# Substitutions in a minibinder for a tripartite tricarboxylate transporter substrate binding protein

A proline at the end of a strand, flanked by isoleucine and tyrosine, marks this site on the target, a tripartite tricarboxylate transporter substrate binding protein from Pseudomonadota. Every structure and binding effect described here is computed rather than measured.

Target sequence: MNRSAILLGALLASGASVTWAQSSYPSHPITLIVPFAAGSGTDIGARVLAKDMSDILKAPVIVENKPGANGALGSATAARAKPDGYTLLVGSATTNAVNFSFFPSKLGYEPKSFDVVAGVGTSPISLYIGTSAKWRNLADLLAYGKAHPGQLRCGSGNSVTQVSCELFYKLTGIDATTIPYKSNPQSLTDLAGGHIDFAFSDASVAKTFLDTKKISPIAVAAPKRYPATPEVPTFVEQGVAGLEVTAWTAVFAPTGTPAPVIQKLHAAVLKSSHSPESVQLRASSGTQPLELNREESSHFVKEEIKRWEAYVKSSGVKPE

Starting 64-residue binder: MSYFDVKGYTPEDLRIELNVPPFSDSTLDRYAARHGDDPRLRRRFDRARARRAMIREILAEHDA

Modelled complex:
């Protein structure tokens, strides 16, 4: 009789200790790995997100840029991290869709390496020229390219924009060379300096170059004109069908991250969508929110993998 | 491999970088043939080539 009462007392004391340990997330800084350079479209969105998440979660949220290999270095680093909610990936169409078809067996990560936490945003992809270029619009560029085969150079900063360059050549018959860069900002810097002839990029990266009048958009790779830039016609309006691409970003966690941690992170990312900084970013750059629940986010990424597989096949682009 | 580590990169990171190259040496030669000796593009490609060569040396020493 008396020995059973002692065992019950010990069990009650143990229960209180376990409850306190589980309530501490986050208890130290969270790292957002950004797999592209500072100033890239992914980085611009990630820095607003990091500030908002820090305020919401009451812990520092730090951006770490780890560029290289079309975002594969940073993505593979995140995939190897502890699944504890303290190392996350700000992934994109490049790293979490296009790369799986573009580099089918060499990335160091795969679709199952991550769970999707939440969508962040989308940005249209457009074709840009330098403001000092010989051509002023898409028709001029195409006429020049047909008259001078092999001479034009298209800048790309990731696999999305590389596929866009190659698909553009396929659809228009232009004989041009794709010049790969580590990021879209580096590509647009060379475009602005006249070192390449045109480039695909997302609107958020292009903003600074547009504000300083260093580059001009000549086509939007979307089915309809983007409301923030109604003067820029689509490729379809200009006689080029089949070139419709969108940059997007989302937060990913290593597979095995506990569901309560994922849910807390998901809520923080969605709340960040409505922050003054996020609203201002959308107003100034023409980006749109990507507000999806967790099931919708998982489905969206799976559908994007399929869509980009089809684009890679139709473009005929091959990695070097 | 600790004394030859590229700052912030593990041997596994360096293998990924070699497997996901921006271009091959033959691609650089094709670019030069089509576009001539653009010194900005040449410097960028020469740096990338030199980095890949250094990574191969680091990994060969690590794997030995």
């Amino acid at each position: 009789m008396n020995r059973s009462a002692i065992l019950l007392g010990a069990l009650l004391a143990s229960g209180a200790s376990v409850t306190w340990a589980q309530s501490s997330y986050p208890s130290h800084p969270i790292t957002l790995i950004v797999p592209f350079a500072a100033g890239s479209g992914t980085d611009i969105g990630a820095r607003v997100l990091a500030k908002d998440m820090s305020d919401i979660l009451k812990a520092p949220v730090i951006v770490e840029n780890k560029p290289g290999a079309n975002g594969a270095l940073g993505s593979a680093t995140a995939a190897r991290a502890k699944p504890d909610g303290y190392t996350l990936l700000v992934g994109s169409a490049t790293t979490n869709a296009v790369n799986f078809s573009f580099f089918p067996s060499k990335l160091g990560y795969e679709p199952k390496s991550f769970d999707v936490v939440a969508g962040v945003g989308t940005s249209p992809i457009s074709l840009y020229i330098g403001t000092s270029a010989k051509w002023r619009n898409l028709a001029d560029l195409l006429a020049y390219g047909k008259a001078h085969p092999g001479q034009l150079r298209c800048g790309s900063g990731n696999s999305v924009t590389q596929v866009s360059c190659e698909l553009f050549y396929k659809l228009t018959g232009i004989d041009a060379t794709t010049i790969p860069y580590k990021s879209n900002p580096q590509s647009l810097t060379d475009l602005a300096g006249g070192h390449i002839d045109f480039a695909f990029s997302d609107a958020s990266v292009a903003k600074t170059f547009l504000d300083t009048k260093k580059i001009s958009p000549i086509a939007v790779a979307a089915p309809k004109r983007y409301p923030a830039t109604p003067e820029v016609p689509t490729f379809v309006e200009q006689g080029v069908a089949g070139l419709e691409v969108t940059a997007w970003t989302a937060v990913f966690a290593p597979t095995g991250t506990p569901a309560p941690v994922i849910q807390k992170l998901h809520a923080a990312v969605l709340k960040s969508s409505h922050s003054p900084e996020s609203v201002q970013l959308r107003a100034s750059s023409g980006t749109q929110p990507l507000e999806l629940n967790r099931e919708e986010s998982s489905h969206f990424v799976k559908e994007e993998i399929k869509r980009w597989e089809a684009y890679v096949k139709s473009s005929g682009v091959k990695p070097e | 491999m600790s004394y030859f580590d590229v700052k912030g990169y593990t041997p596994e990171d360096l293998r990924i970088e070699l497997n996901v190259p921006p271009f091959s040496d033959s691609t650089l030669d094709r670019y030069a043939a089509r576009h001539g000796d653009d010194p900005r593009l040449r410097r960028r490609f020469d740096r990338a080539r030199a980095r890949r060569a250094m990574i191969r040396e680091i990994l060969a020493e690590h794997d030995a």

The binder's first helix lies against target L73, F103 and L107. Its second follows the target strand from T177 to that proline, P180, and its third reaches target Y181, D190 and H195.

## R to S at position 34, R to V at position 44

Binder R34, in helix 2, forms a salt bridge with target D175, hydrogen-bonds to T177 and touches G150. Binder R44, in helix 3, hydrogen-bonds to the target's P180 backbone and rests on Y181. Would these substitutions be worth keeping?

Prediction: No, modelled binding declines.

The variant cannot be placed reliably. Both replacements are probably too short to make the arginines' polar contacts. The starting design stays.

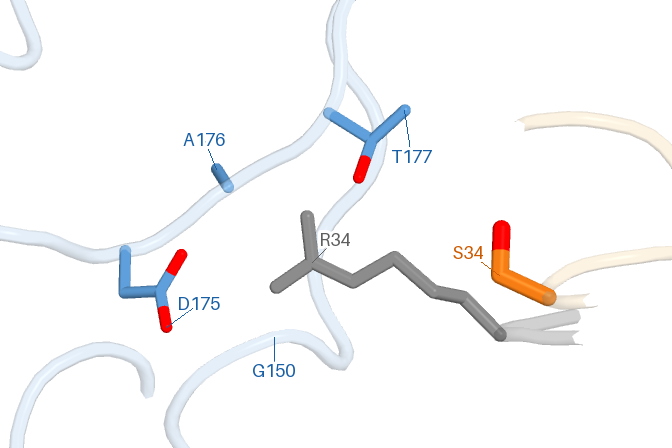
R to S at position 34 near target D175 and T177, with the old side chain gray, the new one orange and target residues blue. Each close-up shows one of several predicted models, with close polar atoms joined by dashes; the text counts only contacts that most of the models share.

## N to L at position 19, R to K at position 40

Binder N19, in helix 1, touches target K106. Binder R40, in helix 3, pairs with target D190 and both contacts and hydrogen-bonds to H195. Do these substitutions make a weaker binder?

Prediction: Yes, it is expected to be weaker.

Its position on the target is uncertain. Lysine keeps the charge but may not engage both of arginine's partners, and leucine could also be responsible. Neither is kept.

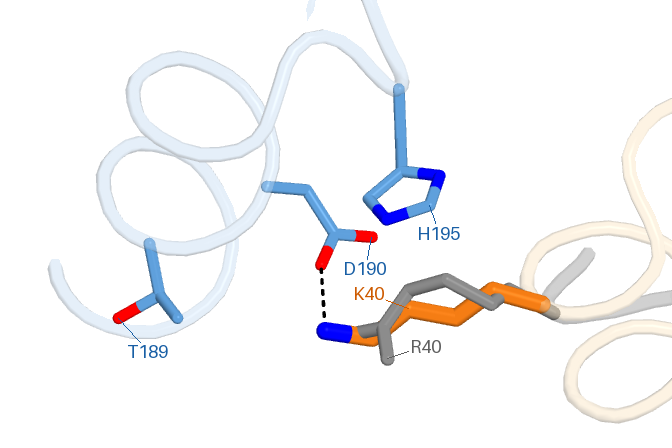
R to K at position 40, near target D190 and H195.

## V to A at position 20, R to H at position 40

Binder V20, in helix 1, sits against target A69, F103 and L107, while binder R40 spans target D190 and H195. Would this pair make binding worse or better?

Prediction: Better, as computed, and this becomes the best design so far.

Alanine still touches target A69 and F103. Histidine lies against target D190 and H195, hydrogen-bonding to the former. Binder P21 gains contacts with target N70, F102 and F103, although helix 1 loses some, including binder E12's salt bridge to target R80. The smaller alanine may let the adjoining loop settle closer, but either substitution could supply the gain.

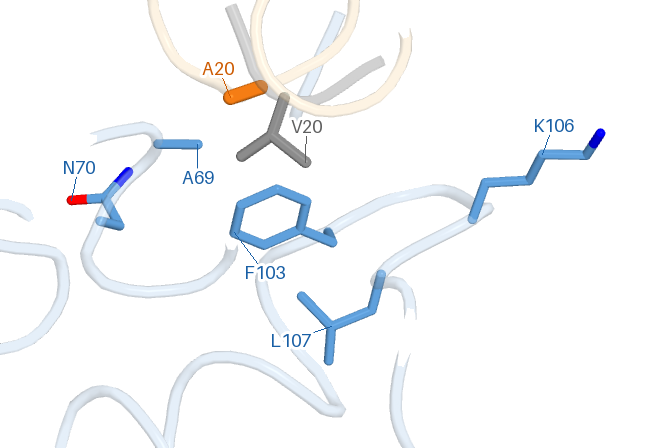
V to A at position 20, near target A69, F103 and L107.

## R to Q at position 34, D to K at position 38

Binder R34 engages target D175 and T177. Binder D38, in the loop before helix 3, now touches and hydrogen-bonds to target H195. Would these substitutions strengthen the grip?

Prediction: No, the modelled grip weakens.

Glutamine only grazes target R153 and T177, losing the salt bridge, while lysine puts a positive charge beside target R153. Lost attraction and added repulsion plausibly both count. The pair is dropped.

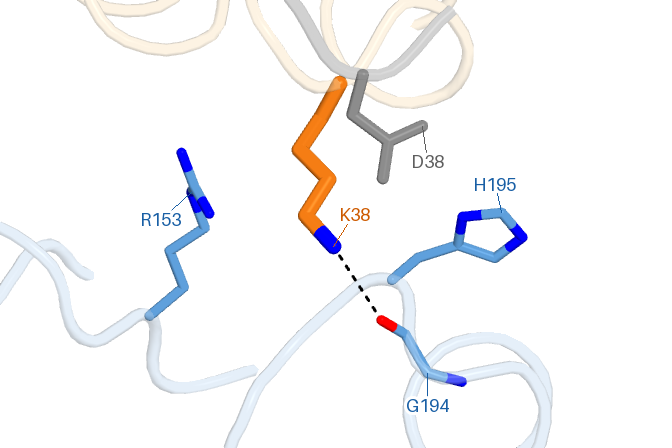
D to K at position 38, near target R153 and H195.

## E to L at position 12, D to G at position 13

In helix 1, binder E12 now has no lasting target contact, and binder D13 forms a salt bridge with target R80. If adopted, would these substitutions be worth keeping?

Prediction: No, computed binding falls sharply.

No dependable arrangement emerges. Glycine removes the carboxylate facing target R80 and may also loosen the helix.

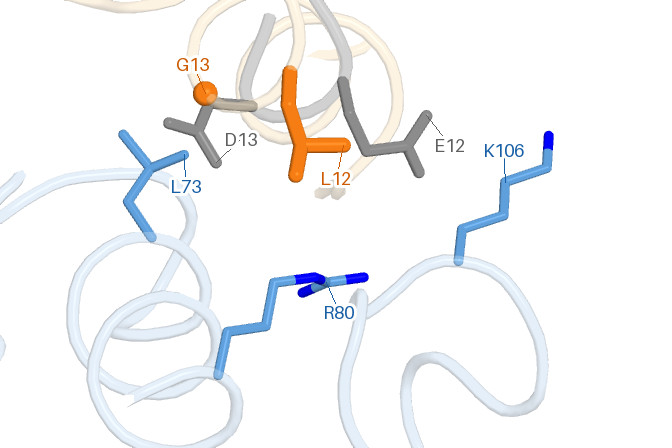
E to L at position 12 and D to G at position 13, near target L73, R80 and K106.

## E to F at position 17, Y to H at position 31

Binder E17, in helix 1, brushes target A69 and L73. Binder Y31, in helix 2, rests on target T177 and P180 and hydrogen-bonds to the T178 backbone. Might this variant be a weaker binder?

Prediction: Yes, it is predicted to be weaker and is set aside.

Phenylalanine settles on target L73. Histidine keeps the backbone bond but trades target P180 for I179. These contacts do not clearly explain the decline.

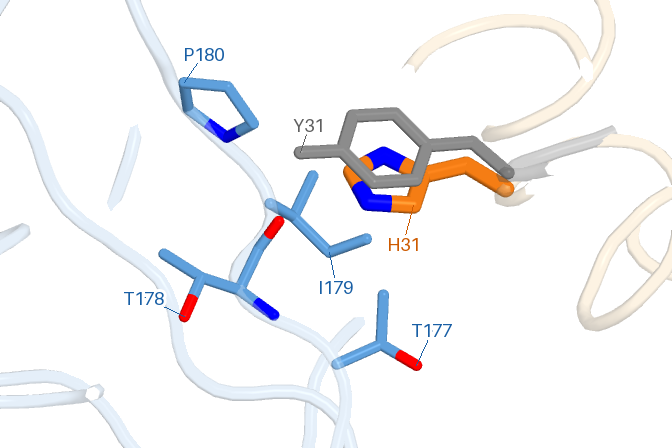
Y to H at position 31, beside target T177 through P180.

## A to V at position 20, R to Y at position 30

Binder A20 touches target A69 and F103, and binder R30, in helix 2, forms a salt bridge with target E320. Hypothetically, would binding be worse or better?

Prediction: Worse in the model, so neither substitution stays.

Valine also reaches target K106 and L107, but binder P21 and P22 lose packing contacts, again suggesting that bulk here holds the loop away. Tyrosine touches target T177 and gives up the salt bridge, another possible cost.

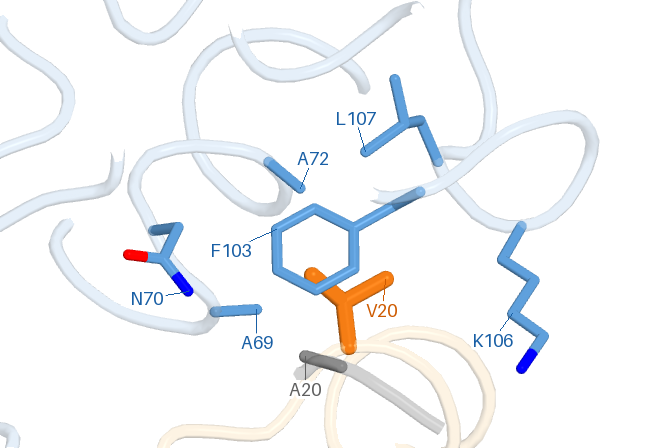
A to V at position 20, near target A69, F103, K106 and L107.

## P to G at position 21, Y to L at position 31

Binder P21, in the loop after helix 1, contacts target F102, F103, P104 and P319, and its backbone hydrogen-bonds to target N70. Binder Y31 holds target T177, T178 and P180. Would these substitutions tighten the grip?

Prediction: Yes, predicted binding strengthens, and both carry forward.

Both new residues only skim the target. However, binder A20 now makes the backbone bond to target N70, and binder I16 and N19 regain target A72 and K106, respectively. A more flexible loop or a smaller residue on the strand may let helix 1 seat better.

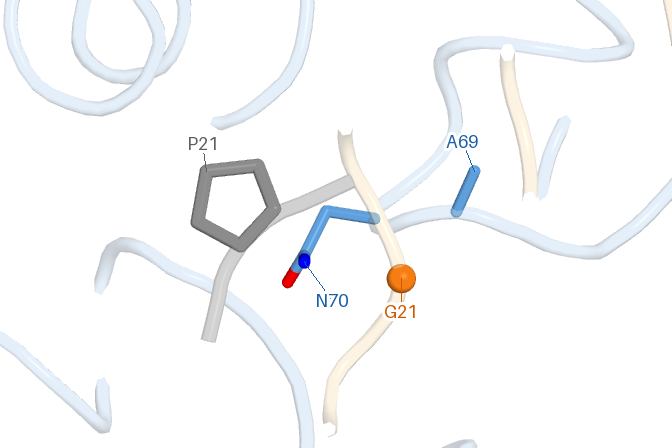
P to G at position 21 near target A69 and N70, with the old binder laid onto the new pose.

## L to Q at position 31, L to V at position 41

Binder L31 lightly touches target T177 through P180. Binder L41, in helix 3, grazes target R153, I179, Y181, D190 and H195. Would this pair be worth adopting?

Prediction: No, expected binding is far worse.

Glutamine touches target T177 and hydrogen-bonds to the T178 backbone, while valine brushes only R153 and H195. Binder R44 leaves the target's P180 backbone to pair with D190. The leucines may provide nonpolar cover around target I179 that the new polar contacts cannot replace.

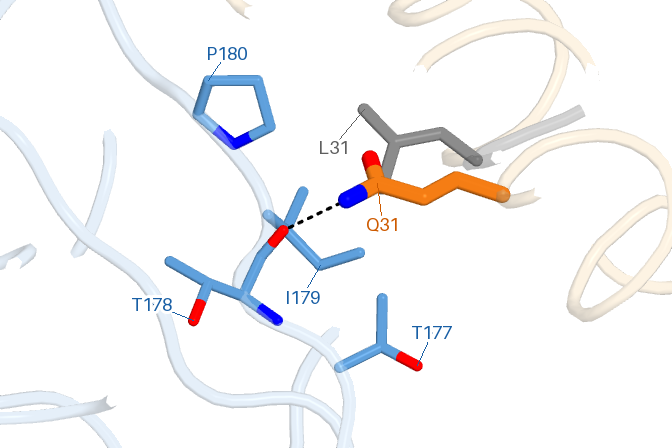
L to Q at position 31, beside target T177 through P180.

## R to K at position 44, F to E at position 45

Binder R44 engages target Y181 and the P180 backbone, and its helix neighbor F45 just reaches target I179. Do these substitutions weaken the binder?

Prediction: Not weaker, just about equivalent as modelled.

Lysine stays on target Y181 without the backbone bond, glutamate finds no steady partner, and binder T27 gains contact with target P180. That bond therefore seems dispensable. The best design so far is unchanged.

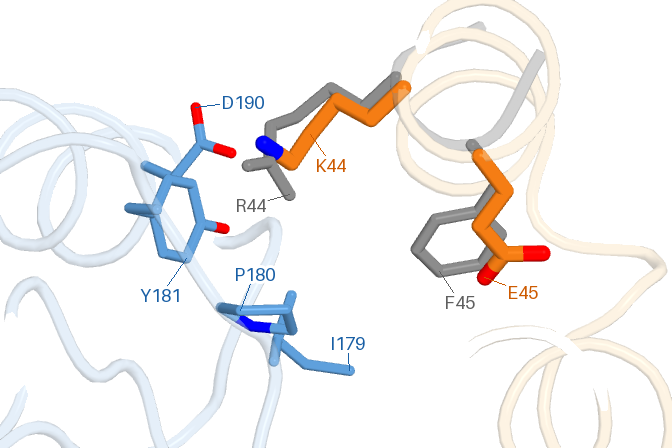
R to K at position 44 and F to E at position 45, near target I179, P180 and Y181.

## E to D at position 17, A to R at position 20

Binder E17 skims target A69 and L73. Binder A20 touches target F103 and makes its backbone bond to N70. Would this variant bind worse or better?

Prediction: Worse by computation, and it is discarded.

Aspartate grazes target G68 and A69. Arginine contacts target A69, F103 and K106, bonding to the K106 backbone, but the N70 bond disappears and binder I16 and N19 lose contacts. Crowding at position 20 is again a plausible cause.

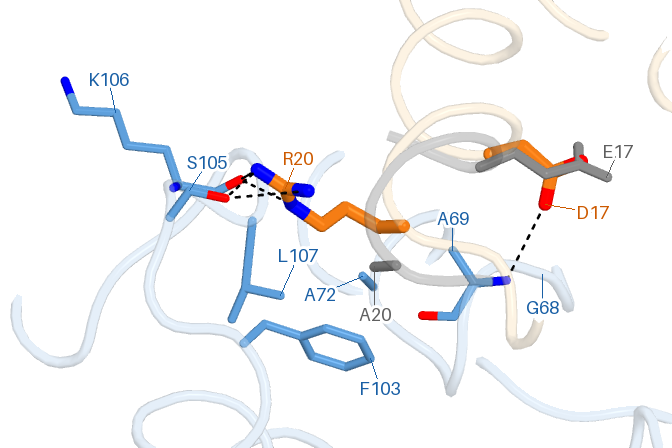
E to D at position 17 and A to R at position 20, near target A69, F103 and K106.

## D to V at position 13, D to K at position 38

Binder D13 now forms salt bridges with target K66 and R80, and binder D38 with target R153. Would these substitutions strengthen the hold?

Prediction: No, the predicted hold weakens, and both aspartates stay.

Valine lies on target L73, which binder Y9 no longer touches, and lysine again crowds target R153 with like charge. Leaving the target's basic residues without these acidic partners is the likely cost.

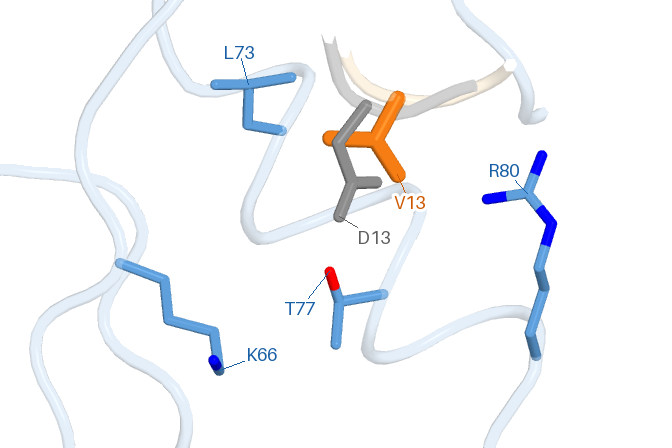
D to V at position 13, near target K66, L73 and R80.

## P to E at position 22, F to Y at position 23

Binder P22 and F23, in the loop after helix 1, both rest on target P180. If adopted, would these substitutions be worth keeping?

Prediction: Yes, modelled binding improves, making this the best design so far.

Both still rest on target P180. Glutamate adds packing and a salt bridge with target K182, and tyrosine takes over from binder R44 in hydrogen-bonding to the target's P180 backbone. Adding polar partners while preserving packing probably helps, though the two contributions cannot be separated.

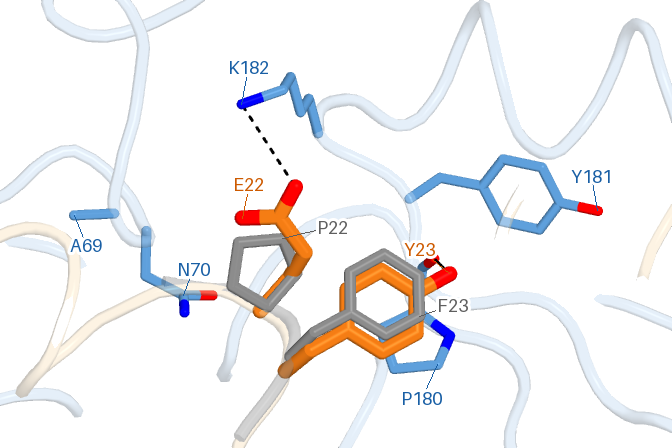
P to E at position 22 and F to Y at position 23, near target P180, Y181 and K182.

## D to N at position 38, R to Q at position 56

Binder D38 pairs with target R153, while binder R56, in helix 3, has no lasting target contact. Might this variant be a weaker binder?

Prediction: No, computed binding is about the same, and the pair is not carried forward.

Asparagine only brushes target R153 and H195, and glutamine remains unengaged. Since both variants with lysine at 38 fare worse, avoiding positive charge here may matter more than keeping the salt bridge.

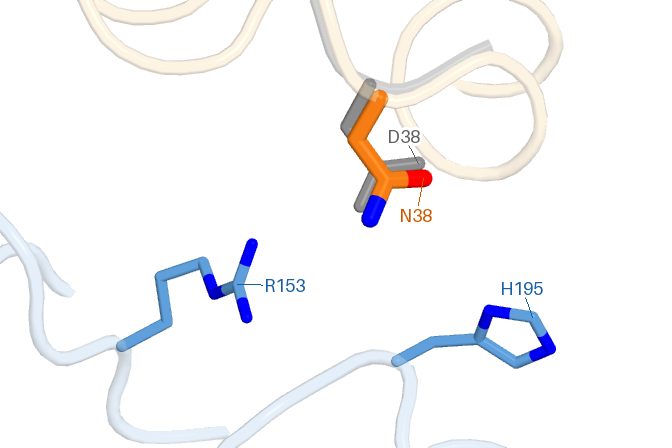
D to N at position 38, near target R153 and H195.

## The overall best design

The best design carries V to A at position 20, P to G at 21, P to E at 22, F to Y at 23, Y to L at 31 and R to H at 40. It is predicted to bind far better than the start, and its interface is modelled with confidence.

Final sequence: MSYFDVKGYTPEDLRIELNAGEYSDSTLDRLAARHGDDPHLRRRFDRARARRAMIREILAEHDA

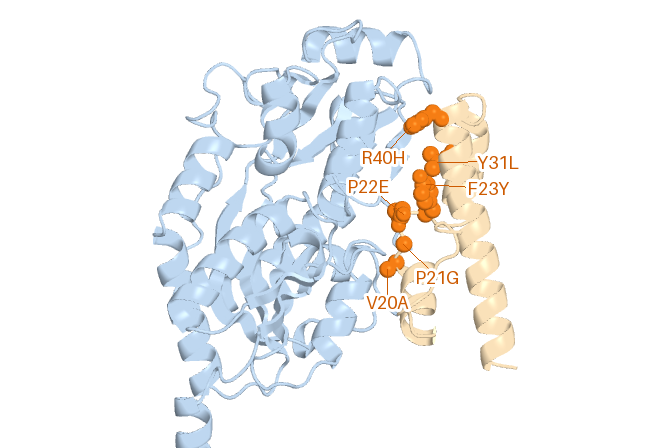
The final complex, with the target pale blue, the binder pale orange and side chains that differ from the start as orange spheres.

## What this target wants from a binder

Substitutions come in pairs throughout, so preferences at single positions are inferences. In helix 1, the predictions favor an acid at 13 facing target K66 and R80 and a small residue at 20 beside target F103, with binder I16 covering the nonpolar patch at target L73 and L107. In the following loop, they favor glycine at 21, glutamate at 22 for target K182 and tyrosine at 23 for the target's P180 backbone.

Along the target strand, the predictions favor leucines at binder positions 31 and 41 and arginine at 34 to reach target D175 and T177. Histidine at 40 suits target D190 and H195, while either arginine or lysine at 44 can lie on target Y181. They disfavor losing the acid at 13, adding bulk at 20, placing histidine or glutamine at 31, shortening the arginine at 34, and setting a positive charge at 38 beside target R153.